# Minibinder design against a PNK FHA domain-containing protein

The target was a PNK FHA domain-containing protein from Euacanthomorphacea.

Target sequence: MSGFDLVPVDGGDHVHLPPGKTVVGRGPFLGVSDKRVSRQHGLLENLNGQLRLKPIHLNPCFVQSSLSDDPRPLQKDSWHLLHHGDLFSLLPGRFIYEVVAVGREERTPRYSLPQMLCSPSPSNVEETNSPSSSPKQVC

Starting minibinder: QSEDEIIEELIKIEDNDEASELLEKSKLSIKGLEKLLKKFIKSKITNRALYVLWMIIEKGKESSSDYSKYAKSLFAEMMKFIKKKLKQ

Predicted starting complex, target first:
């Protein structure tokens, strides 16, 4: 069973992601108090060892290939796959986290979030926002 | 009432949760989004500027490919500006 940690690139405590969906943003989970970060900024989902990020607010999440590369914003409400070593951030150049795959998830408490929530079914089957017009599943 | 009033309110909102709610409810036109983008750049609210630029790109795909290409070029210039500012 694989899990993931978020490792702040500018130093700080590692943050272990529980299985399923985790809201990231301003608040105690990441210890972020900057008002430029939304409380529900992004949604991380660990689904069977695959980590995905979906920006869920006005304020985009960003990805970049390395600290020296330009961050690019992710499209709101679309899932983006994150691999081990990938970088994402909550602001351009700030709150940058490295995704680190870990081999065990022995710290999965009975709660993952208040009143949560648990993830629904597998991710790609739930994308039903435009069922007609044209077949987009080819991508 | 007007897009100009919505844009001015968006500039003043410090809490990004509140700003996001207003922006999504407003359904600003492409012209309104361009105006908002310029205001966010002037006010140094760079994370919101990037989001607005993505909204412009998405709406531009519905308008024409030439407008979409223009918006992508503007995005590239904006990213250079934001990256330079953040390294300061």
């Amino acid at each position: 069973m694989s899990g993931f940690d978020l490792v702040p690139v500018d130093g700080g405590d590692h943050v272990h992601l529980p299985p399923g969906k985790t809201v990231v943003g301003r608040g105690p989970f990441l210890g972020v108090s900057d008002k430029r970060v939304s409380r529900q900024h992004g949604l991380l989902e660990n689904l069977n060892g695959q980590l995905r990020l979906k920006p869920i607010h006005l304020n985009p999440c960003f990805v970049q290939s390395s600290l020296s590369d330009d961050p690019r914003p992710l499209q709101k409400d679309s899932w983006h796959l994150l691999h081990h070593g990938d970088l994402f951030s909550l602001l351009p150049g700030r709150f940058i986290y490295e995704v680190v795959a870990v081999g065990r998830e022995e710290r999965t408490p009975r709660y993952s979030l208040p009143q949560m929530l648990c993830s629904p079914s597998p991710s790609n089957v739930e994308e039903t926002n435009s069922p007609s017009s044209s077949p987009k599943q080819v991508c | 009432q007007s897009e100009d009033e919505i844009i001015e309110e968006l500039i003043k909102i410090e809490d990004n949760d509140e700003a996001s709610e207003l922006l999504e409810k407003s359904k600003l036109s492409i012209k309104g989004l361009e105006k908002l983008l310029k205001k966010f750049i002037k006010s140094k609210i760079t994370n919101r500027a990037l989001y607005v630029l993505w909204m412009i790109i998405e709406k531009g795909k519905e308008s024409s490919s030439d407008y979409s290409k223009y918006a992508k070029s503007l995005f590239a210039e904006m990213m250079k500006f934001i990256k330079k500012k953040l390294k300061q």

All structures and binding outcomes here were predicted by a computer model, and none was measured.

## Helices 2 and 4 at the target's basic loop

The first design changed Asn16 to Ala in the binder's helix 2. The model could not place the starting binder reliably, so Asn16 had no assignable partners. Predicted binding was stronger, and this design became the running best. Ala16 formed a backbone-to-backbone hydrogen bond with target Lys35 and rested against target Arg36 and Ser38. A small side chain probably let the two backbones draw close.

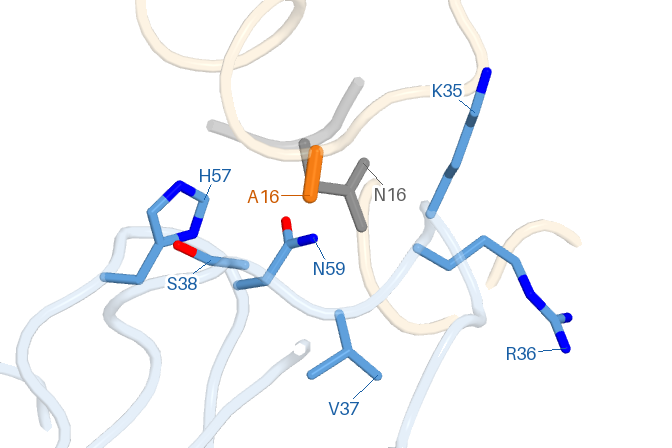
Asn16 to Ala, with the old side chain gray, the new one orange, and target residues including Lys35, Arg36 and Ser38 blue. In every panel, a dashed line is a polar contact in that particular model; the text counts only contacts that most of the models share.

Next came Asn47 to Val in helix 4, where the asparagine had leaned on target Leu91. The mutation was predicted to stabilize the complex and was carried forward. The binder shifted, bringing Val47 against target Arg36. Binder Asp15 gained a salt bridge to target Arg39, while binder Leu50 and Met79 met target Pro92 and Phe62, respectively. The benefit may have come from this repositioning as much as from the nonpolar valine's own contact.

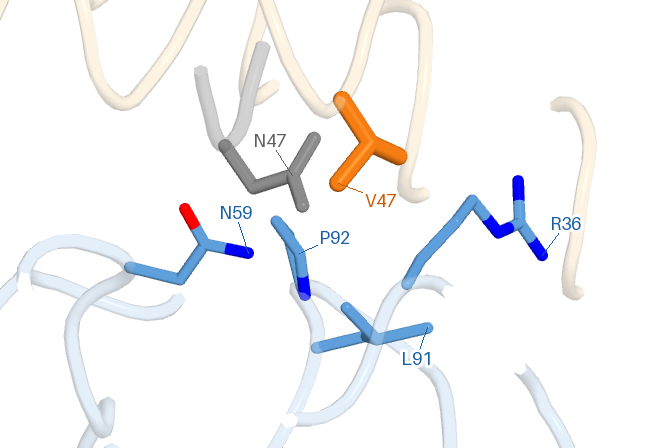
Asn47 to Val, shown with target Arg36, Asn59, Leu91 and Pro92.

Back in helix 2, Asp17 to Thr replaced a residue that formed salt bridges with target Arg26 and Arg39, and hydrogen bonds with target Ser38, His57 and the Arg39 backbone. By the model, this design was far less likely to bind than the running best. It had no dependable placement on the target. Threonine, neutral and branched, presumably could not stand in for a carboxylate fitted among these polar groups.

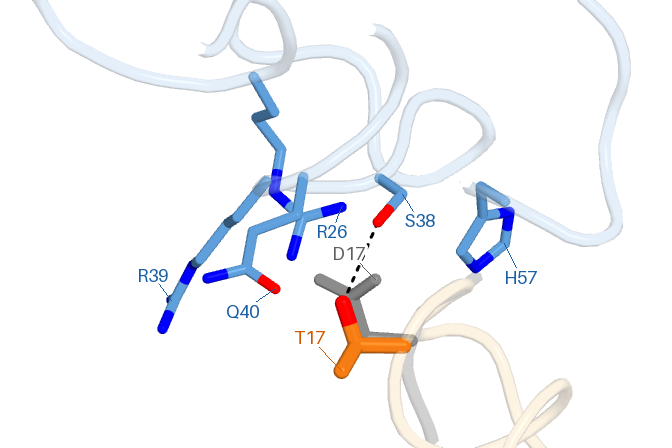
Asp17 to Thr, shown with target Arg26, Ser38, Arg39 and His57.

## Contacts across helices 2, 4 and 5

In helix 5, Lys80 to Ser shortened a side chain that lay against target Asp70. Predicted binding was weaker, so the lysine stayed. Ser80 found no lasting partner, and binder Val47, Leu50 and Trp54 lost their respective contacts with target Arg36, Pro92 and Pro60. A long, positive side chain near the acidic Asp70 may have helped orient the binder, although the two had not formed a salt bridge.

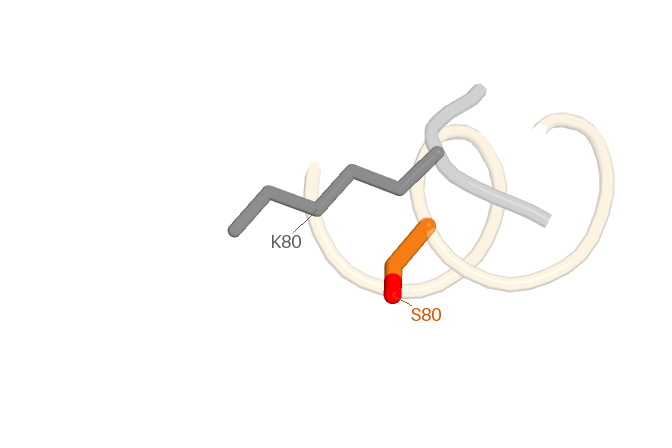
Lys80 to Ser, with the old binder superimposed on the new pose.

Asp17 to Ser put a small hydroxyl side chain where the aspartate engaged target Arg26, Ser38, Arg39 and His57. It was predicted to diminish binding sharply and was dropped. Ser17 held only the hydrogen bond to the backbone of target Arg39. Both salt bridges were gone, suggesting that polarity alone did not satisfy this site.

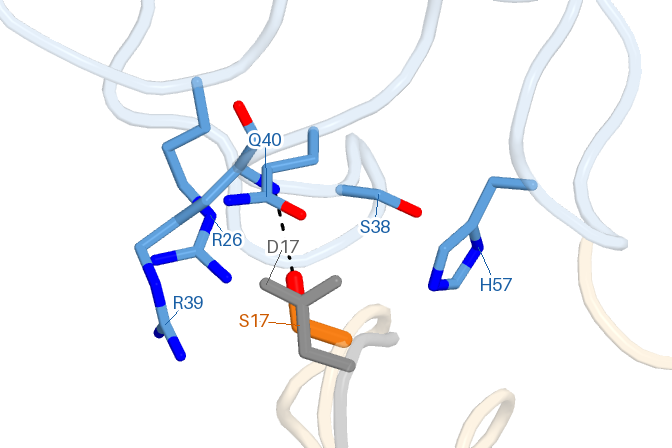
Asp17 to Ser beside target Arg26, Ser38, Arg39 and His57.

Tyr51 to Ala removed an aromatic ring in helix 4 that had rested on target Asn59. The model found this design more likely to bind, making it the running best. Ala51 sat against target Leu58. Binder Val47 moved from target Arg36 to Asn59 and Pro92, binder Leu50 moved from target Pro92 to Pro60, and binder Trp54 left target Pro73. Removing the bulk plausibly let helix 4 settle along the target loop from Leu58 to Pro60.

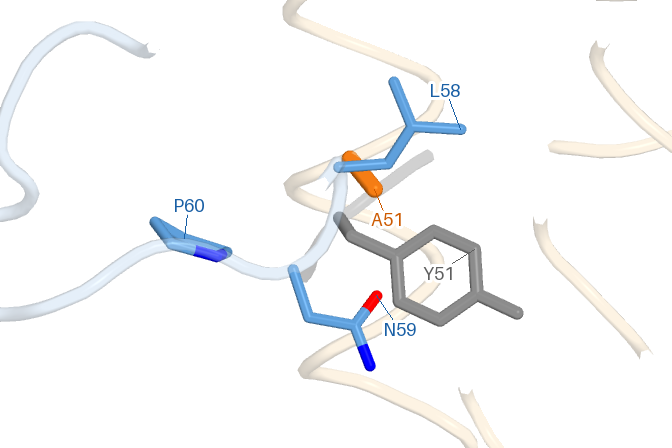
Tyr51 to Ala, shown with target Leu58, Asn59 and Pro60.

One design combined Asp17 to Leu, Met55 to Leu and Phe75 to Ala. Asp17 had paired with target Arg26 and Arg39, Met55 in helix 4 had touched target Leu58, and Phe75 in helix 5 had grazed target Pro73. Predicted binding was far weaker, and none of the mutations was kept. The model could no longer settle on a bound arrangement. A hydrophobic leucine at the arginine site was a likely cause, but the three effects could not be separated.

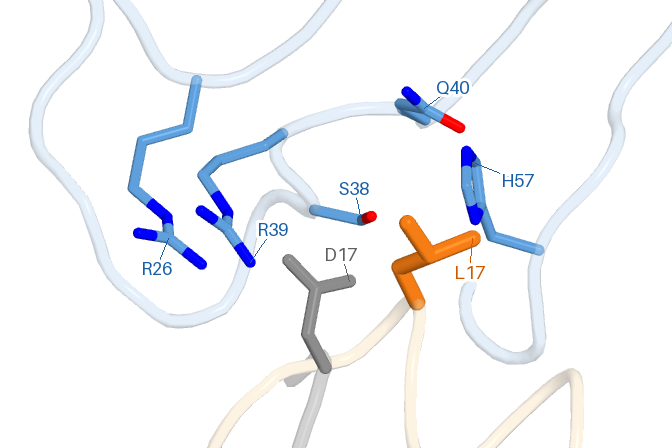
Asp17 to Leu, shown with target Arg26, Ser38, Arg39 and His57.

## The start of helix 2 and the preceding loop

Asp17 to Glu preserved the negative charge facing target Arg26 and Arg39 while lengthening the side chain by one carbon. It was predicted to destabilize the complex greatly, and the running best stood. Glu17 retained the interactions with target Ser38 and Arg39 but lost the salt bridge to Arg26 and the hydrogen bond to His57. The site apparently depended on the carboxylate's exact position as well as its charge.

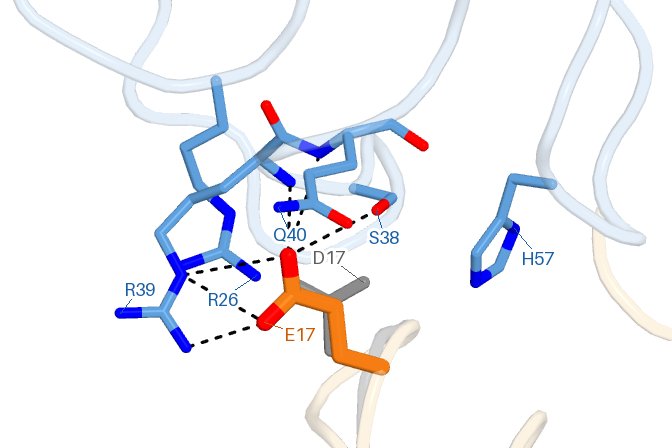
Asp17 to Glu among target Arg26, Ser38, Arg39 and His57.

Ala16 to Asn restored the starting residue. The alanine had nestled against target Arg36 and Ser38, with its backbone hydrogen bonded to target Lys35 and His57. By the model, the reversion was less likely to bind, so alanine remained. Asn16 bonded instead to target Asn59 and the backbone of target Arg36. Helix 4 contacts changed too, with binder Val47 returning to target Arg36 and binder Leu50 leaving target Pro60. The new hydrogen bonds seemed a poor trade for the backbone pairing that alanine allowed.

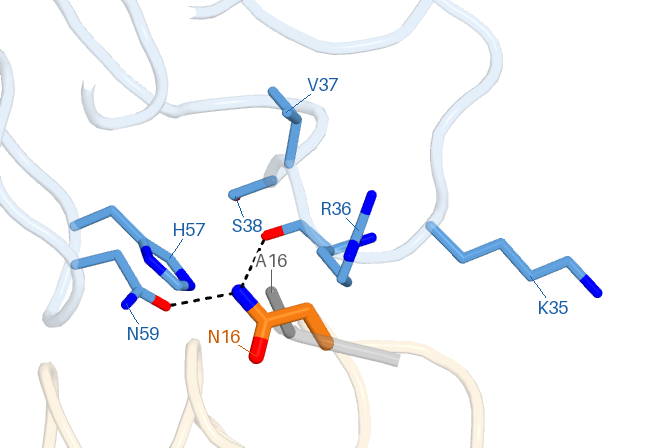
Ala16 to Asn, shown with target Lys35, Arg36, Ser38, His57 and Asn59.

In the binder's adjoining loop, Asp15 to His replaced a residue that by then formed a salt bridge with target Arg26. The mutation was predicted to diminish binding and was set aside. His15 hydrogen bonded to that arginine and touched target Lys35. A mostly neutral ring probably offered this positively charged patch less attraction than a carboxylate did.

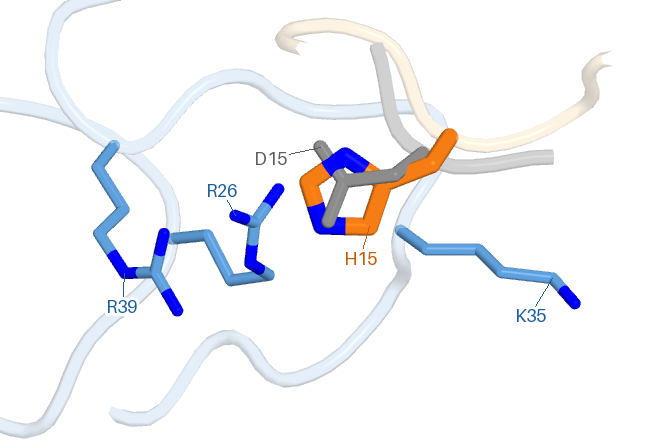
Asp15 to His beside target Arg26, Lys35 and Arg39.

## Around target Pro92 and the arginine pair

Leu86 to Phe enlarged a helix 5 side chain that contacted target Pro92. Predicted binding was about the same, and the running best kept its leucine. Phe86 met the same proline, so the larger ring appeared to fit without adding anything useful.

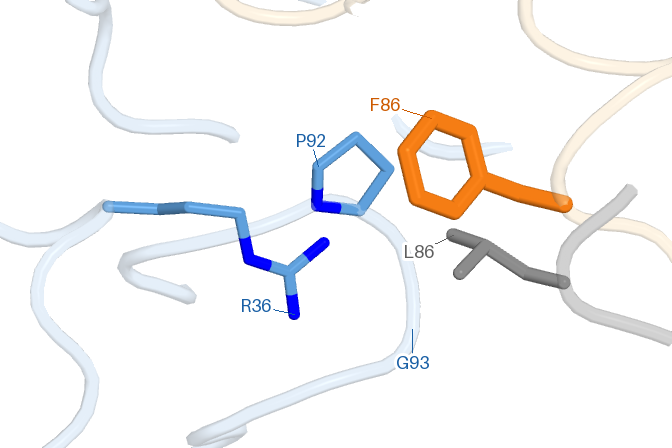
Leu86 to Phe, shown with target Arg36, Pro92 and Gly93.

Leu86 to Lys swapped the same hydrophobic neighbor of target Pro92 for a charged residue. The model judged this design about as likely to bind as the running best, which stayed in place. Lys86 made no persistent contact with the target, suggesting that packing from this position had contributed little.

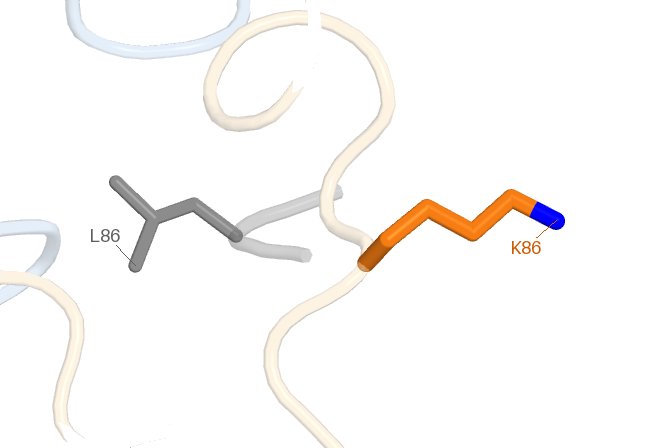
Leu86 to Lys, with the old binder overlaid on the new pose.

Asp17 to Tyr introduced a large aromatic residue where the aspartate linked target Arg26, Ser38, Arg39 and His57. Predicted binding was much weaker, and the mutation was discarded. No reliable bound structure emerged. Tyrosine can stack against arginine, but here it likely crowded the site while removing the charge.

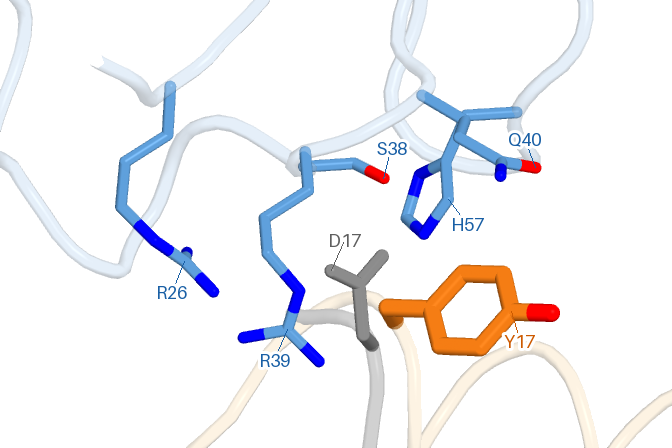
Asp17 to Tyr, shown with target Arg26, Ser38, Arg39 and His57.

## Helix 5 and the surface around target Leu58

Met55 to Ala and Ile56 to Leu in helix 4 came together with Met79 to Tyr in helix 5. Met55 had lain against target Leu58 and Met79 against target Pro73, while Ile56 had no regular partner on the target. The combination was predicted to boost binding and became the running best.

Tyr79 stretched along target Pro71, Arg72 and Pro73 and hydrogen bonded to the Pro71 backbone. Ala55 only brushed target Leu58, which gained contact with binder Trp54 and lost it with binder Ser20 and Glu24. Binder Ala51 also reached target Asn59. Aromatic rings pack well on prolines, making the tyrosine a plausible contributor, but no mutation in this set was tested alone.

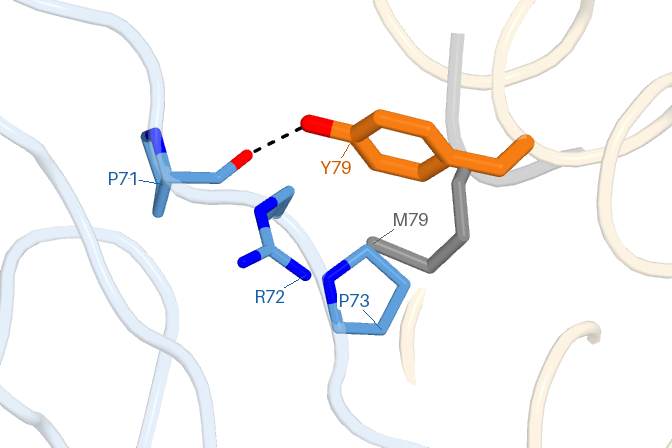
Met79 to Tyr beside target Pro71, Arg72 and Pro73, with the old binder superimposed on the new pose.

Ser68 to Lys, Ile82 to Leu and Lys85 to Ile altered three helix 5 residues, none in sustained contact with the target. Predicted binding was essentially unchanged, and the mutations were not carried forward. The replacements did not engage the target either, which probably explained the lack of effect.

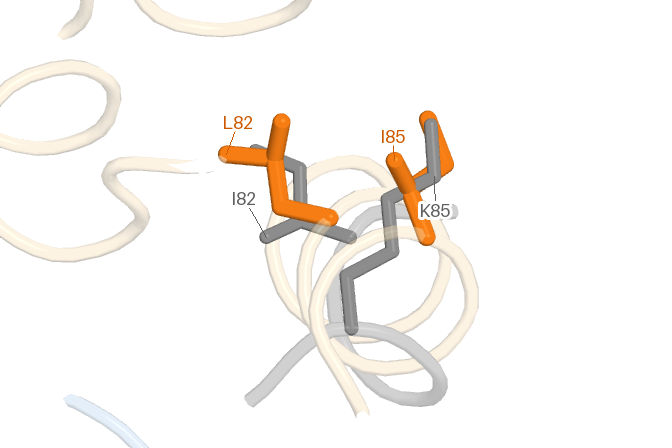
Ile82 to Leu and Lys85 to Ile on the binder.

Leu23 to Tyr enlarged a helix 2 residue that only skimmed target Leu58. It was predicted to destabilize the complex relative to the running best. Tyr23 and binder Ser20 both came to rest on target Leu58, but binder Leu50, Ala51 and Trp54 lost their respective contacts with target Pro60, Asn59 and Leu58. The added bulk may have improved local packing at the cost of displacing helix 4.

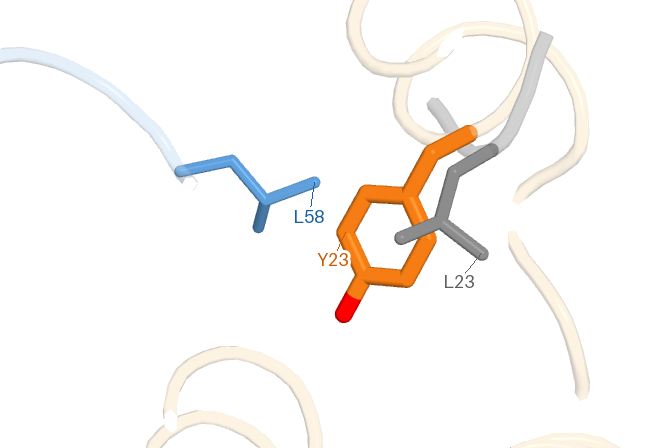
Leu23 to Tyr, shown with target Leu58.

## The whole interface

The best design overall carried Asn16 to Ala, Asn47 to Val, Tyr51 to Ala, Met55 to Ala, Ile56 to Leu and Met79 to Tyr. Its predicted binding was far stronger than the starting binder's, and the model was confident of its interface.

Final sequence: QSEDEIIEELIKIEDADEASELLEKSKLSIKGLEKLLKKFIKSKITVRALAVLWALIEKGKESSSDYSKYAKSLFAEMYKFIKKKLKQ

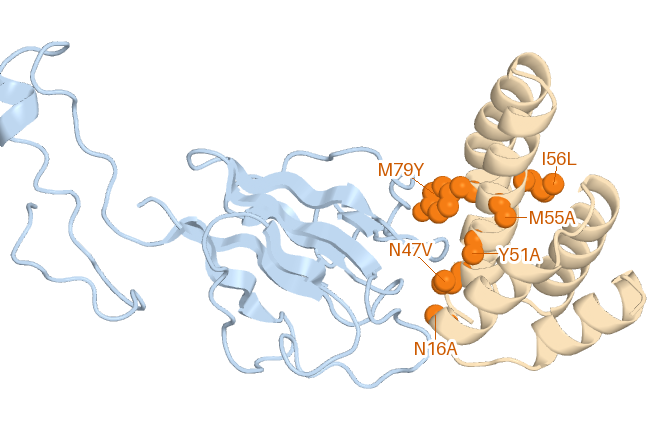
The final complex, with the target pale blue, the binder pale orange, and side chains that differ from the start as orange spheres.

Above all, the predictions favored aspartate at binder position 17, paired with target Arg26 and Arg39 and hydrogen bonded to target Ser38. Every design that replaced it fared far worse, even with glutamate. Beside it, they preferred an acidic Asp15 to histidine, and a small Ala16, whose backbone paired with target Lys35, to asparagine.

In helix 4, the predictions favored compact nonpolar residues, Val47 and Ala51, near target Leu58 and Asn59, with binder Leu50 and Trp54 providing further packing. In helix 5, they preferred lysine to serine at position 80, and Tyr79 covered target Pro71 to Pro73 as part of a favorable set of mutations. Binder Lys83 formed a salt bridge with target Asp70, binder Ser20 hydrogen bonded to target His57, and binder Glu58 sat near the like-charged target Asp77, but those three positions went untested.

Binder position 86 tolerated both an aromatic and a charged residue, and changing 68, 82 and 85 together made little difference. By the model, the things to avoid were moving or removing the carboxylate at 17, giving up the charge at 15 or the lysine at 80, and placing bulky rings at 23 or 51, where they appeared to hinder helix 4 from lying against the target.